Client: A lysine stands out on one helix of my target: although it is charged, my nanobody rests leucine and phenylalanine side chains against it. The target is the probable chemoreceptor glutamine deamidase CheD from a Spirochaetota bacterium.

Target sequence: MIRVFDATIKQPVVILVPGEYFAAENQVLSTIVGSCFVVCLYDSIKKIGGMGHCLLPVLSSLQMKKEDIFNYNINFMEHIIGQMVKLGADRKNFIVKVFGGTGSSYNQKYTTDFISEYCKNENMSLDAIDIGGNYRRKLYFFCDTGKVHRYLVEANDSVSEFIKMEKEFIDKVLTDKVQYGNVILFE

Starting nanobody: DVQLVESGGGSVQAGGSLRLSCAASGRTDGILLMAWFRQAPGKEREFVVAIIISTSRTSYADSVKGRFTISVDNAKDTVYLQMNSLKPEDTAVYYCAALVFDLDTGILKDYWGLGTQVTVSS

Predicted structure:
């Protein structure tokens, strides 16, 4: 992750790429997302935020065992939460917002079902879902307030690099699962 | 969009061999993996084999291990399924499939061919 001055909002930001997560106080976290999903967690009492890029989409009829994607996504959520708790956050205060999922309604449904079930089981408030469409999203998450500013972005060189990083991250996860034996990649 | 066209199906006696091909065309630069599935009459479609295009790593169904071999051409847009020691239970329509990440939009989607018939007689 990289710390830069963002010319759009005229503030310092921490940029997360696919596969990264970070928890902070009084910082702005930023990323660009395509078909993967970004989760923003906020403790409104302690004023601690956490952002993670990338929850993985479900690969329709070709997908790995849904258990493997599901377990990856749970583990990713728990890593973000773990960093927030180290800063003093309390899970009972968490508000959850989700963004991304460019493309098919199937990926939108999976993400909605996963996040809703996760939040229900963990007694967390699901406050916003902004997923789907045929556009990419640039996000700014203000860890002091829990606000997320979302911009719809057109393709350009920097957006295309983020989209390539999403592909590379998905390919890595698929490759690691093949390495662990006789797992049927798509059942 | 990606299109997949299977070929090489046919009839063979038990113990024989066939080689299936699946050619991908269109926006193939985002293909992550390719796979073969099969469906016998009255049965659900079942996984046969997959290959990760970037690494050539493979995963085989137990029922075909040691008899079937998947490979990919140098251009990484065509996969082959070498089927040896064929059995009557291998009789099915064989479908090629691909998991594709669209590098322009970031959309992740699967694509399927129309299938090719393989018949193995006793």
């Amino acid at each position: 992750m990289i710390r830069v001055f963002d010319a759009t909002i005229k503030q310092p930001v921490v940029i997360l790429v696919p596969g990264e997560y970070f928890a902070a106080e009084n910082q702005v976290l930023s990323t660009i997302v395509g078909s993967c999903f970004v989760v923003c967690l906020y403790d409104s009492i302690k004023k601690i935020g956490g952002m993670g890029h990338c929850l993985l989409p479900v690969l329709s009829s070709l997908q790995m065992k849904k258990e493997d994607i599901f377990n990856y996504n749970i583990n990713f959520m728990e890593h973000i939460i773990g960093q927030m708790v180290k800063l003093g956050a309390d899970r009972k205060n968490f508000i959850v917002k989700v963004f991304g999922g460019t493309g098919s309604s199937y990926n939108q449904k999976y993400t909605t079902d996963f996040i809703s079930e996760y939040c229900k089981n963990e007694n967390m408030s699901l406050d916003a879902i902004d997923i789907g469409g045929n556009y990419r999203r640039k996000l700014y998450f203000f860890c002091d307030t829990g606000k997320v500013h979302r911009y719809l972005v057109e393709a350009n060189d920097s957006v295309s690099e983020f989209i390539k990083m999403e592909k590379e991250f998905i390919d890595k996860v698929l490759t690691d699962k093949v390495q662990y034996g006789n797992v049927i990649l798509f059942e | 969009d990606v299109q997949l066209v299977e070929s090489g199906g046919g009839s063979v006696q038990a113990g024989g061999s066939l080689r299936l091909s699946c050619a991908a065309s269109g926006r193939t630069d985002g293909i992550l993996l390719m796979a073969w599935f099969r469906q016998a009459p009255g049965k659900e479609r079942e996984f046969v084999v997959a290959i990760i295009i970037s690494t050539s790593r493979t995963s085989y169904a137990d029922s075909v291990k040691g008899r079937f071999t998947i490979s990919v051409d140098n251009a990484k847009d065509t996969v082959y399924l070498q089927m040896n020691s064929l059995k009557p239970e291998d009789t099915a329509v064989y479908y090629c499939a691909a998991l594709v990440f669209d590098l322009d939009t970031g959309i992740l989607k699967d694509y399927w061919g129309l299938g090719t018939q393989v018949t193995v007689s006793s």

Consultant: Every structure and binding effect here is a model's prediction, not an experimental finding. Numbering runs sequentially along each chain, with no antibody scheme. Each replacement goes into the best binder so far, the template.

Client: Tighter or looser binding after L32Y+F101I?

Consultant: Looser, by prediction. In the template, L32 in CDR1 lies against target K167 and D171, while F101 in CDR3 covers target I163, E166, K167 and I170. This design has no reliable placement on the target, and neither replacement can be blamed alone.

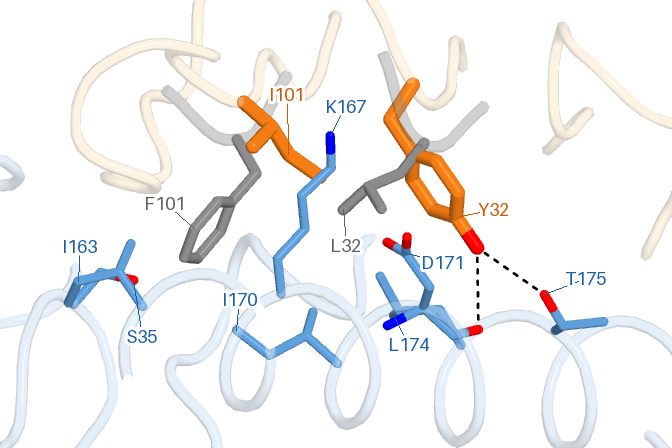
L32Y+F101I near target I163, K167, I170 and D171, with old side chains gray, new ones orange and target residues blue. These views use one predicted model apiece and draw its polar contacts as dashes; the text follows the consensus of the predictions, so the two can differ.

Client: Would ordering L103Q give me a better binder than I have now?

Consultant: No, expect a worse one. L103 in CDR3 leans on target K167, and with glutamine the binding arrangement becomes uncertain. Leucine may suit the lysine's hydrocarbon stem better than a polar amide does.

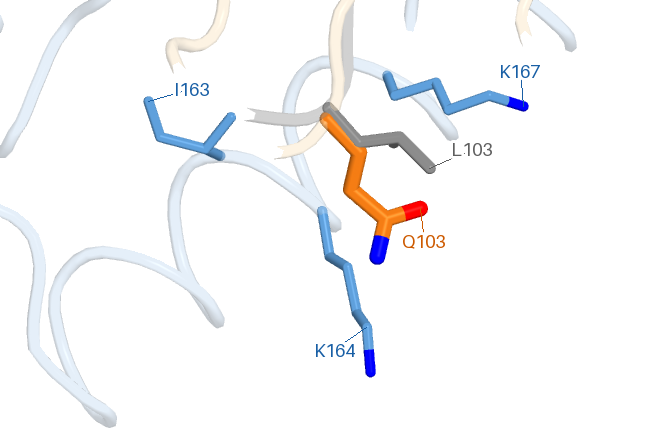
L103Q beside target I163, K164 and K167.

Client: Does I107G make the binder less effective?

Consultant: No, it is predicted to be far more effective, and becomes the template. I107 in CDR3 presses against the target loop at T102 and G103, whereas glycine only grazes those residues and S35. Binder L99 gains contact with target L62, and the backbone of binder D104 hydrogen-bonds to target R136. Removing the side chain probably gives CDR3 room or flexibility to settle.

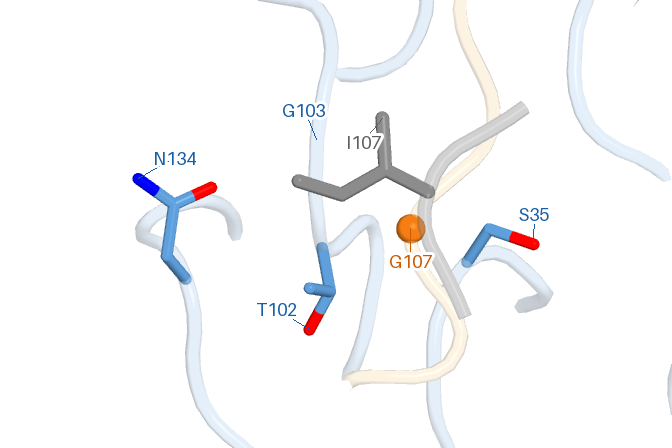
I107G with target S35, T102, G103 and N134.

Client: Does L99I+G107Q tend to improve or spoil binding?

Consultant: It tends to spoil predicted binding. At CDR3 position 99, isoleucine keeps target L59 and L62 but trades L174 for S61, while Q107 rests on target T102 and G103. The binder shifts: its L33, A50 and I52 reach target F186, its F37 and A97 leave target L62, and the bond to target R136 goes. Either replacement could be responsible.

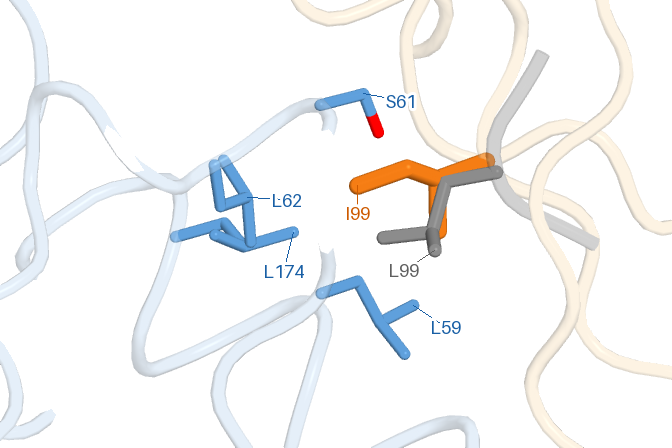
L99I among target L59, S61, L62 and L174.

Client: Is binding tighter or looser with F101L?

Consultant: Looser, as modelled. The ring spans target I163, E166, K167 and I170, but leucine retains only K167. Binder L32 also loses target L174 and binder A97 loses target L62, though binder S59 finds target F186. Hydrophobicity alone seems insufficient without the ring's reach.

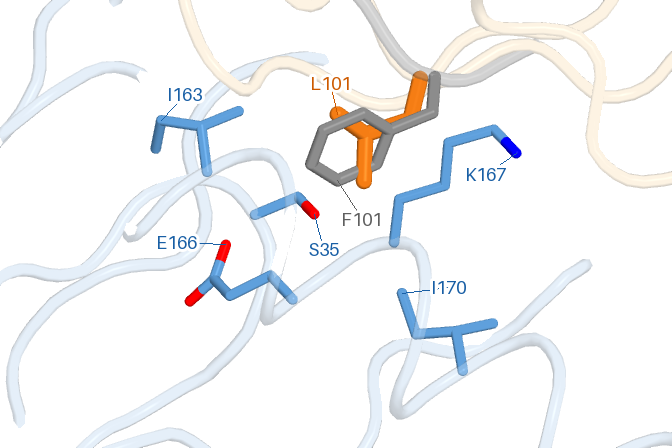
F101L facing target I163, E166, K167 and I170.

Client: Would T55N be a better binder to order?

Consultant: No, the prediction is about equivalent, so the template stays. Both threonine and asparagine at this CDR2 position touch target T175. Binder D104 gains a salt bridge to target R136 and binder S59 meets target F186, while binder A97 leaves target L62, with no clear net benefit.

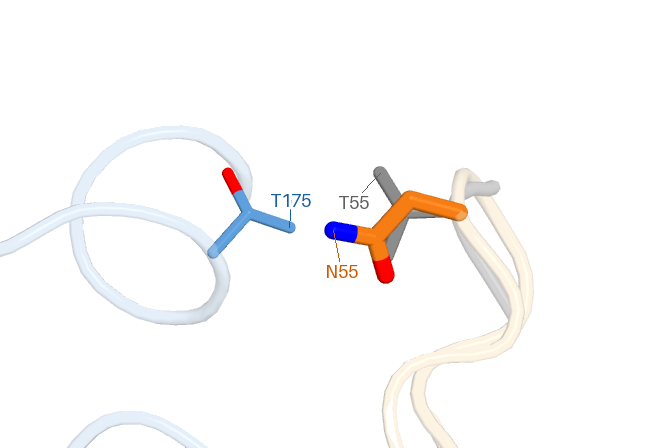
T55N next to target T175.

Client: Does K109H render the binder less effective?

Consultant: No, more effective in the predictions, so it joins I107G in the template. K109 in CDR3 has no steady partner, whereas histidine lies against target G103. Binder L108 gains a backbone-to-backbone hydrogen bond with target S104, although binder A97 and D110 lose target L62. A compact, flat ring may fit against glycine and help align the two backbones.

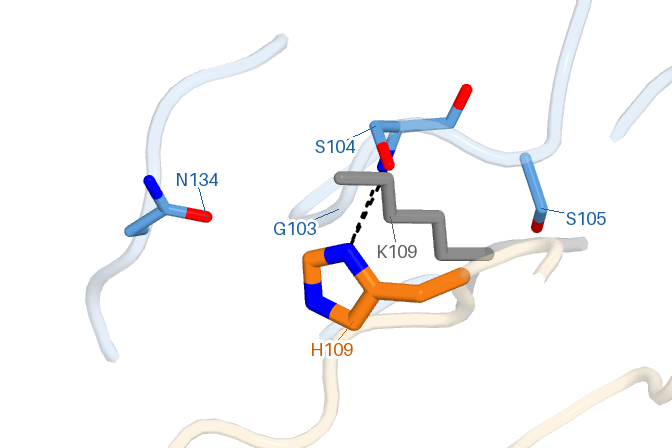
K109H alongside target G103, S104, S105 and N134.

Client: Is G107V likely to improve binding or spoil it?

Consultant: It is predicted to spoil it badly. G107 just brushes target S35, T102 and G103, and with valine no dependable bound structure emerges. Since isoleucine also fares much worse than glycine, I infer that a branched side chain crowds this spot or restricts the loop's shape.

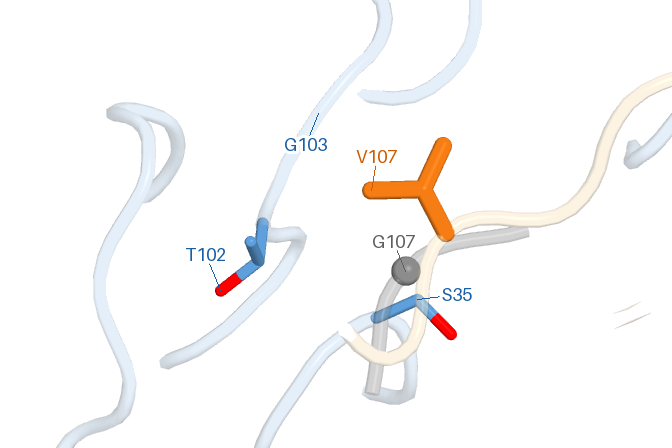
G107V near target S35, T102 and G103.

Client: Tighter or looser after D102T?

Consultant: Computed binding is looser. Neither residue at this CDR3 position holds a steady target contact. Binder D110 loses its hydrogen bond to target S60, while binder L33 and A50 pick up target L62 and M64, respectively. These contacts do not clearly explain the result.

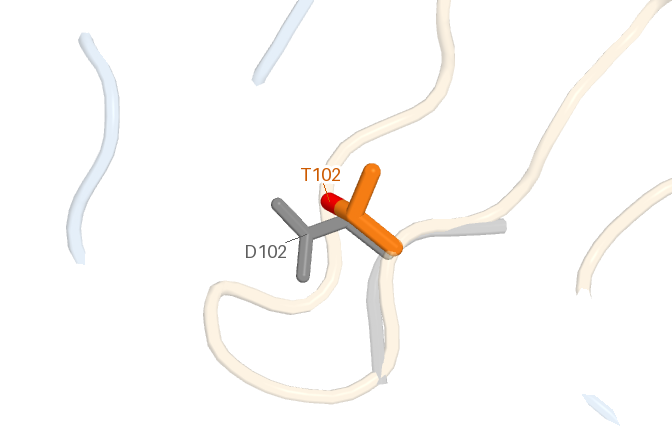
D102T, with no target residue close enough to draw.

Client: Would ordering L32Y alone get me a better binder?

Consultant: No, a worse one is predicted. In this template, L32 touches target K167 and L174. Tyrosine keeps L174, leaves K167 and hydrogen-bonds to target D171. Meanwhile binder S54 loses its own bond to D171, and binder T55 and F101 lose target T175 and E166, respectively. The larger ring may displace its neighbours, outweighing new links from binder D104 to target R136 and binder T105 to target N134.

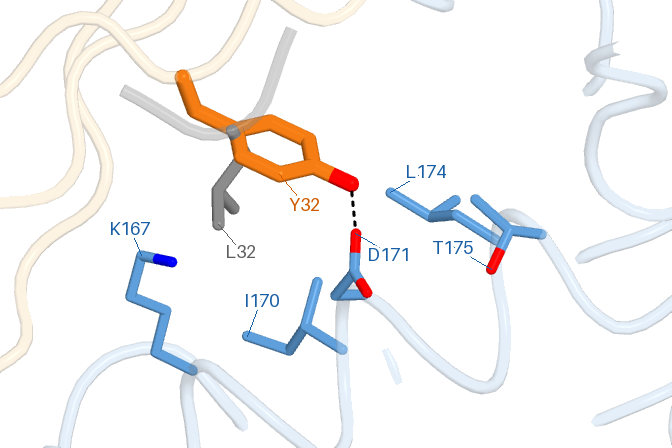
L32Y beside target K167, D171, L174 and T175.

Client: Does D29N+I52L leave the binder less effective?

Consultant: No, about equally effective by prediction, and the pair is not kept. In CDR1, D29 has no steady contact and asparagine merely skims target K167. In CDR2, leucine keeps isoleucine's contacts with target L174 and F186 and adds T175. Further contacts with target L62, R136 and N134 bring no evident advantage.

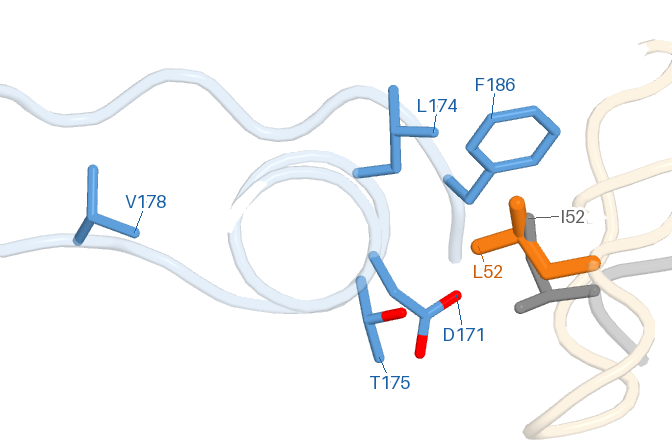
I52L near target L174, T175, V178 and F186.

Client: Tell me whether S54G tends to improve or spoil binding.

Consultant: It tends to spoil modelled binding. S54 in CDR2 hydrogen-bonds to target D171, while glycine makes no lasting contact, and binder T55 comes away from target T175. The hydroxyl, a good partner for a carboxylate, probably holds this part of the loop on the helix.

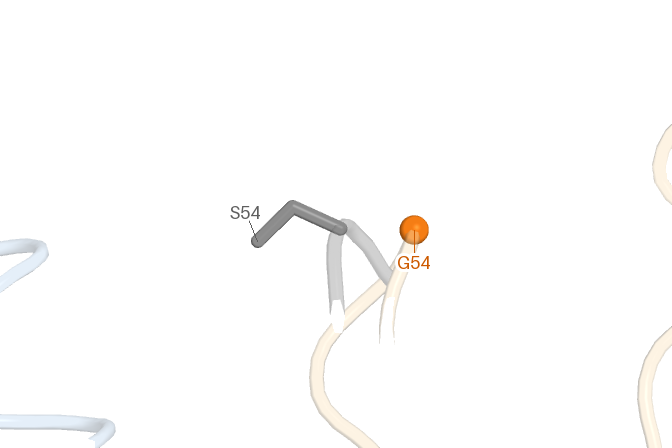
S54G, with the old binder laid onto the new pose and no target residue close enough to draw.

Client: Tighter or looser binding with D29N+F101Y?

Consultant: Tighter, the predictions say, and both replacements enter the template. N29 again only skims target K167. Y101 keeps phenylalanine's contacts with target I163, E166, K167 and I170, and adds hydrogen bonds to E166 and the backbone of I163. Binder D110 loses its bond to target S60. Tyrosine looks the likelier contributor, but this design cannot separate the two.

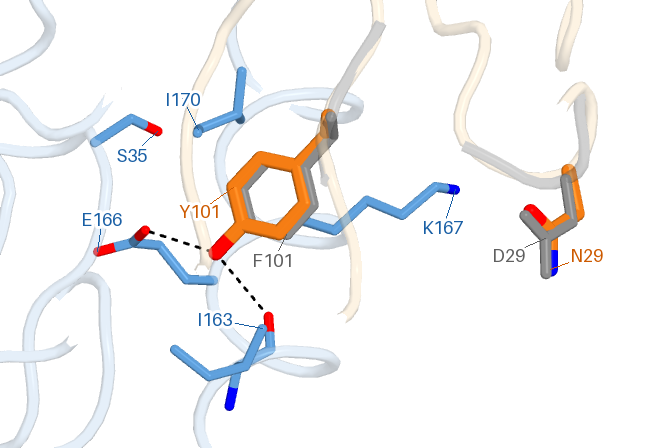
D29N+F101Y with target I163, E166, K167 and I170.

Client: Would ordering Y101F, keeping N29, give me a better binder?

Consultant: No, it is expected to be worse. Phenylalanine covers the same helix residues but cannot make the hydrogen bonds to target I163 and E166. Binder D110 also leaves target S105, while binder D104 gains the salt bridge to target R136. With N29 unchanged, this isolates a benefit from tyrosine's hydroxyl.

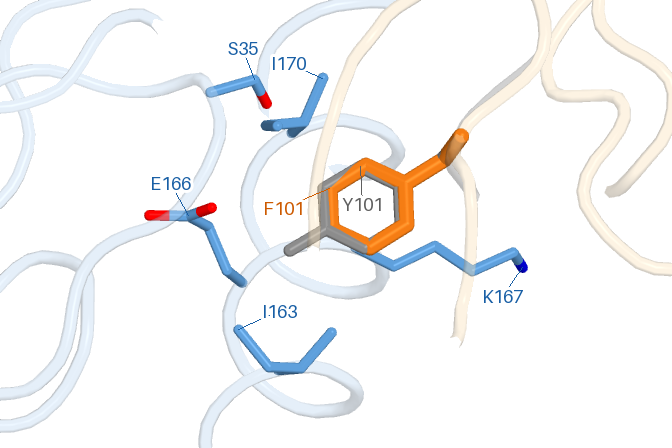
Y101F against target I163, E166, K167 and I170.

Client: Does Y101Q+T105H make the binder less effective?

Consultant: Yes, far less effective, as predicted. Q101 touches only target K167, giving up tyrosine's hydrogen bonds and broad coverage, and binder L32 loses target L174. At CDR3 position 105, histidine rests on target N134 as threonine does. Losing the aromatic ring is the plausible cause, though histidine may contribute.

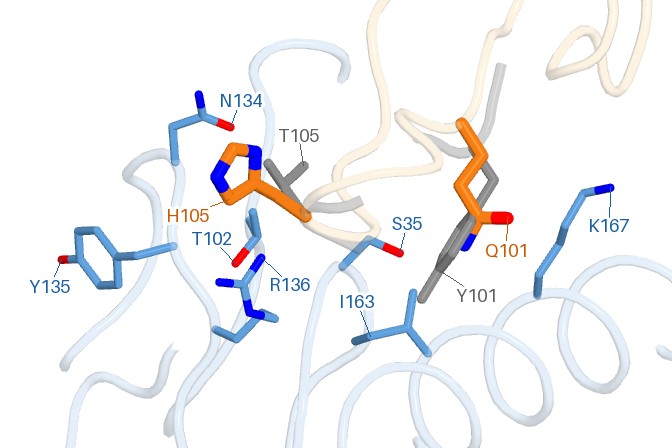
Y101Q+T105H near target N134, R136, I163 and K167.

Client: Which design comes out best overall?

Consultant: The one carrying D29N+F101Y+I107G+K109H. It is predicted to bind far better than the starting nanobody, with a confidently modelled interface.

Final sequence: DVQLVESGGGSVQAGGSLRLSCAASGRTNGILLMAWFRQAPGKEREFVVAIIISTSRTSYADSVKGRFTISVDNAKDTVYLQMNSLKPEDTAVYYCAALVYDLDTGGLHDYWGLGTQVTVSS

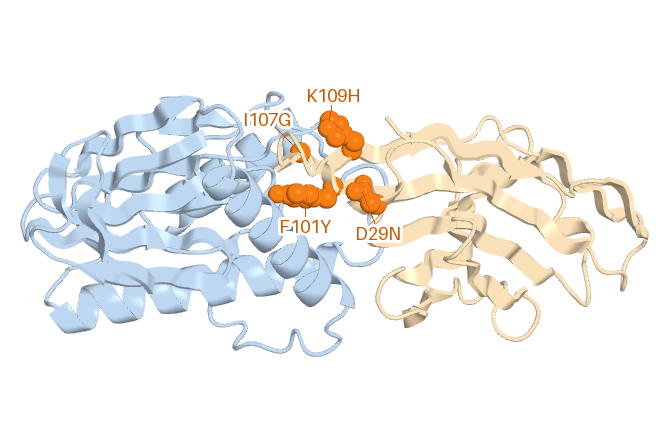
The whole final complex, with the target pale blue, the binder pale orange and side chains that differ from the start as orange spheres.

Client: What does this target want from a binder?

Consultant: On the target helix around K167, the predictions favor tyrosine at binder position 101, combining a broad ring with a hydrogen-bonding tip. They also favor keeping binder L32 and L103 against that lysine, and S54 as the partner for target D171. Nearby binder positions 52 and 55 appear to tolerate similarly sized replacements.

At the target loops, they favor glycine at binder position 107 and histidine at 109. Much of the fit there uses backbone hydrogen bonds, from binder G106 to target S35 and from binder L108 to target T102, S104 and S105. Binder L99 and framework residues F37 and W112 give target L62 hydrophobic cover, though none is tested alone.

The predictions argue against bulk at binder position 107, smaller nonaromatic residues at 101, tyrosine at 32 and threonine in place of D102. An attractive new contact is not enough either: none of the designs that gain the salt bridge to target R136 is predicted to bind better than its template.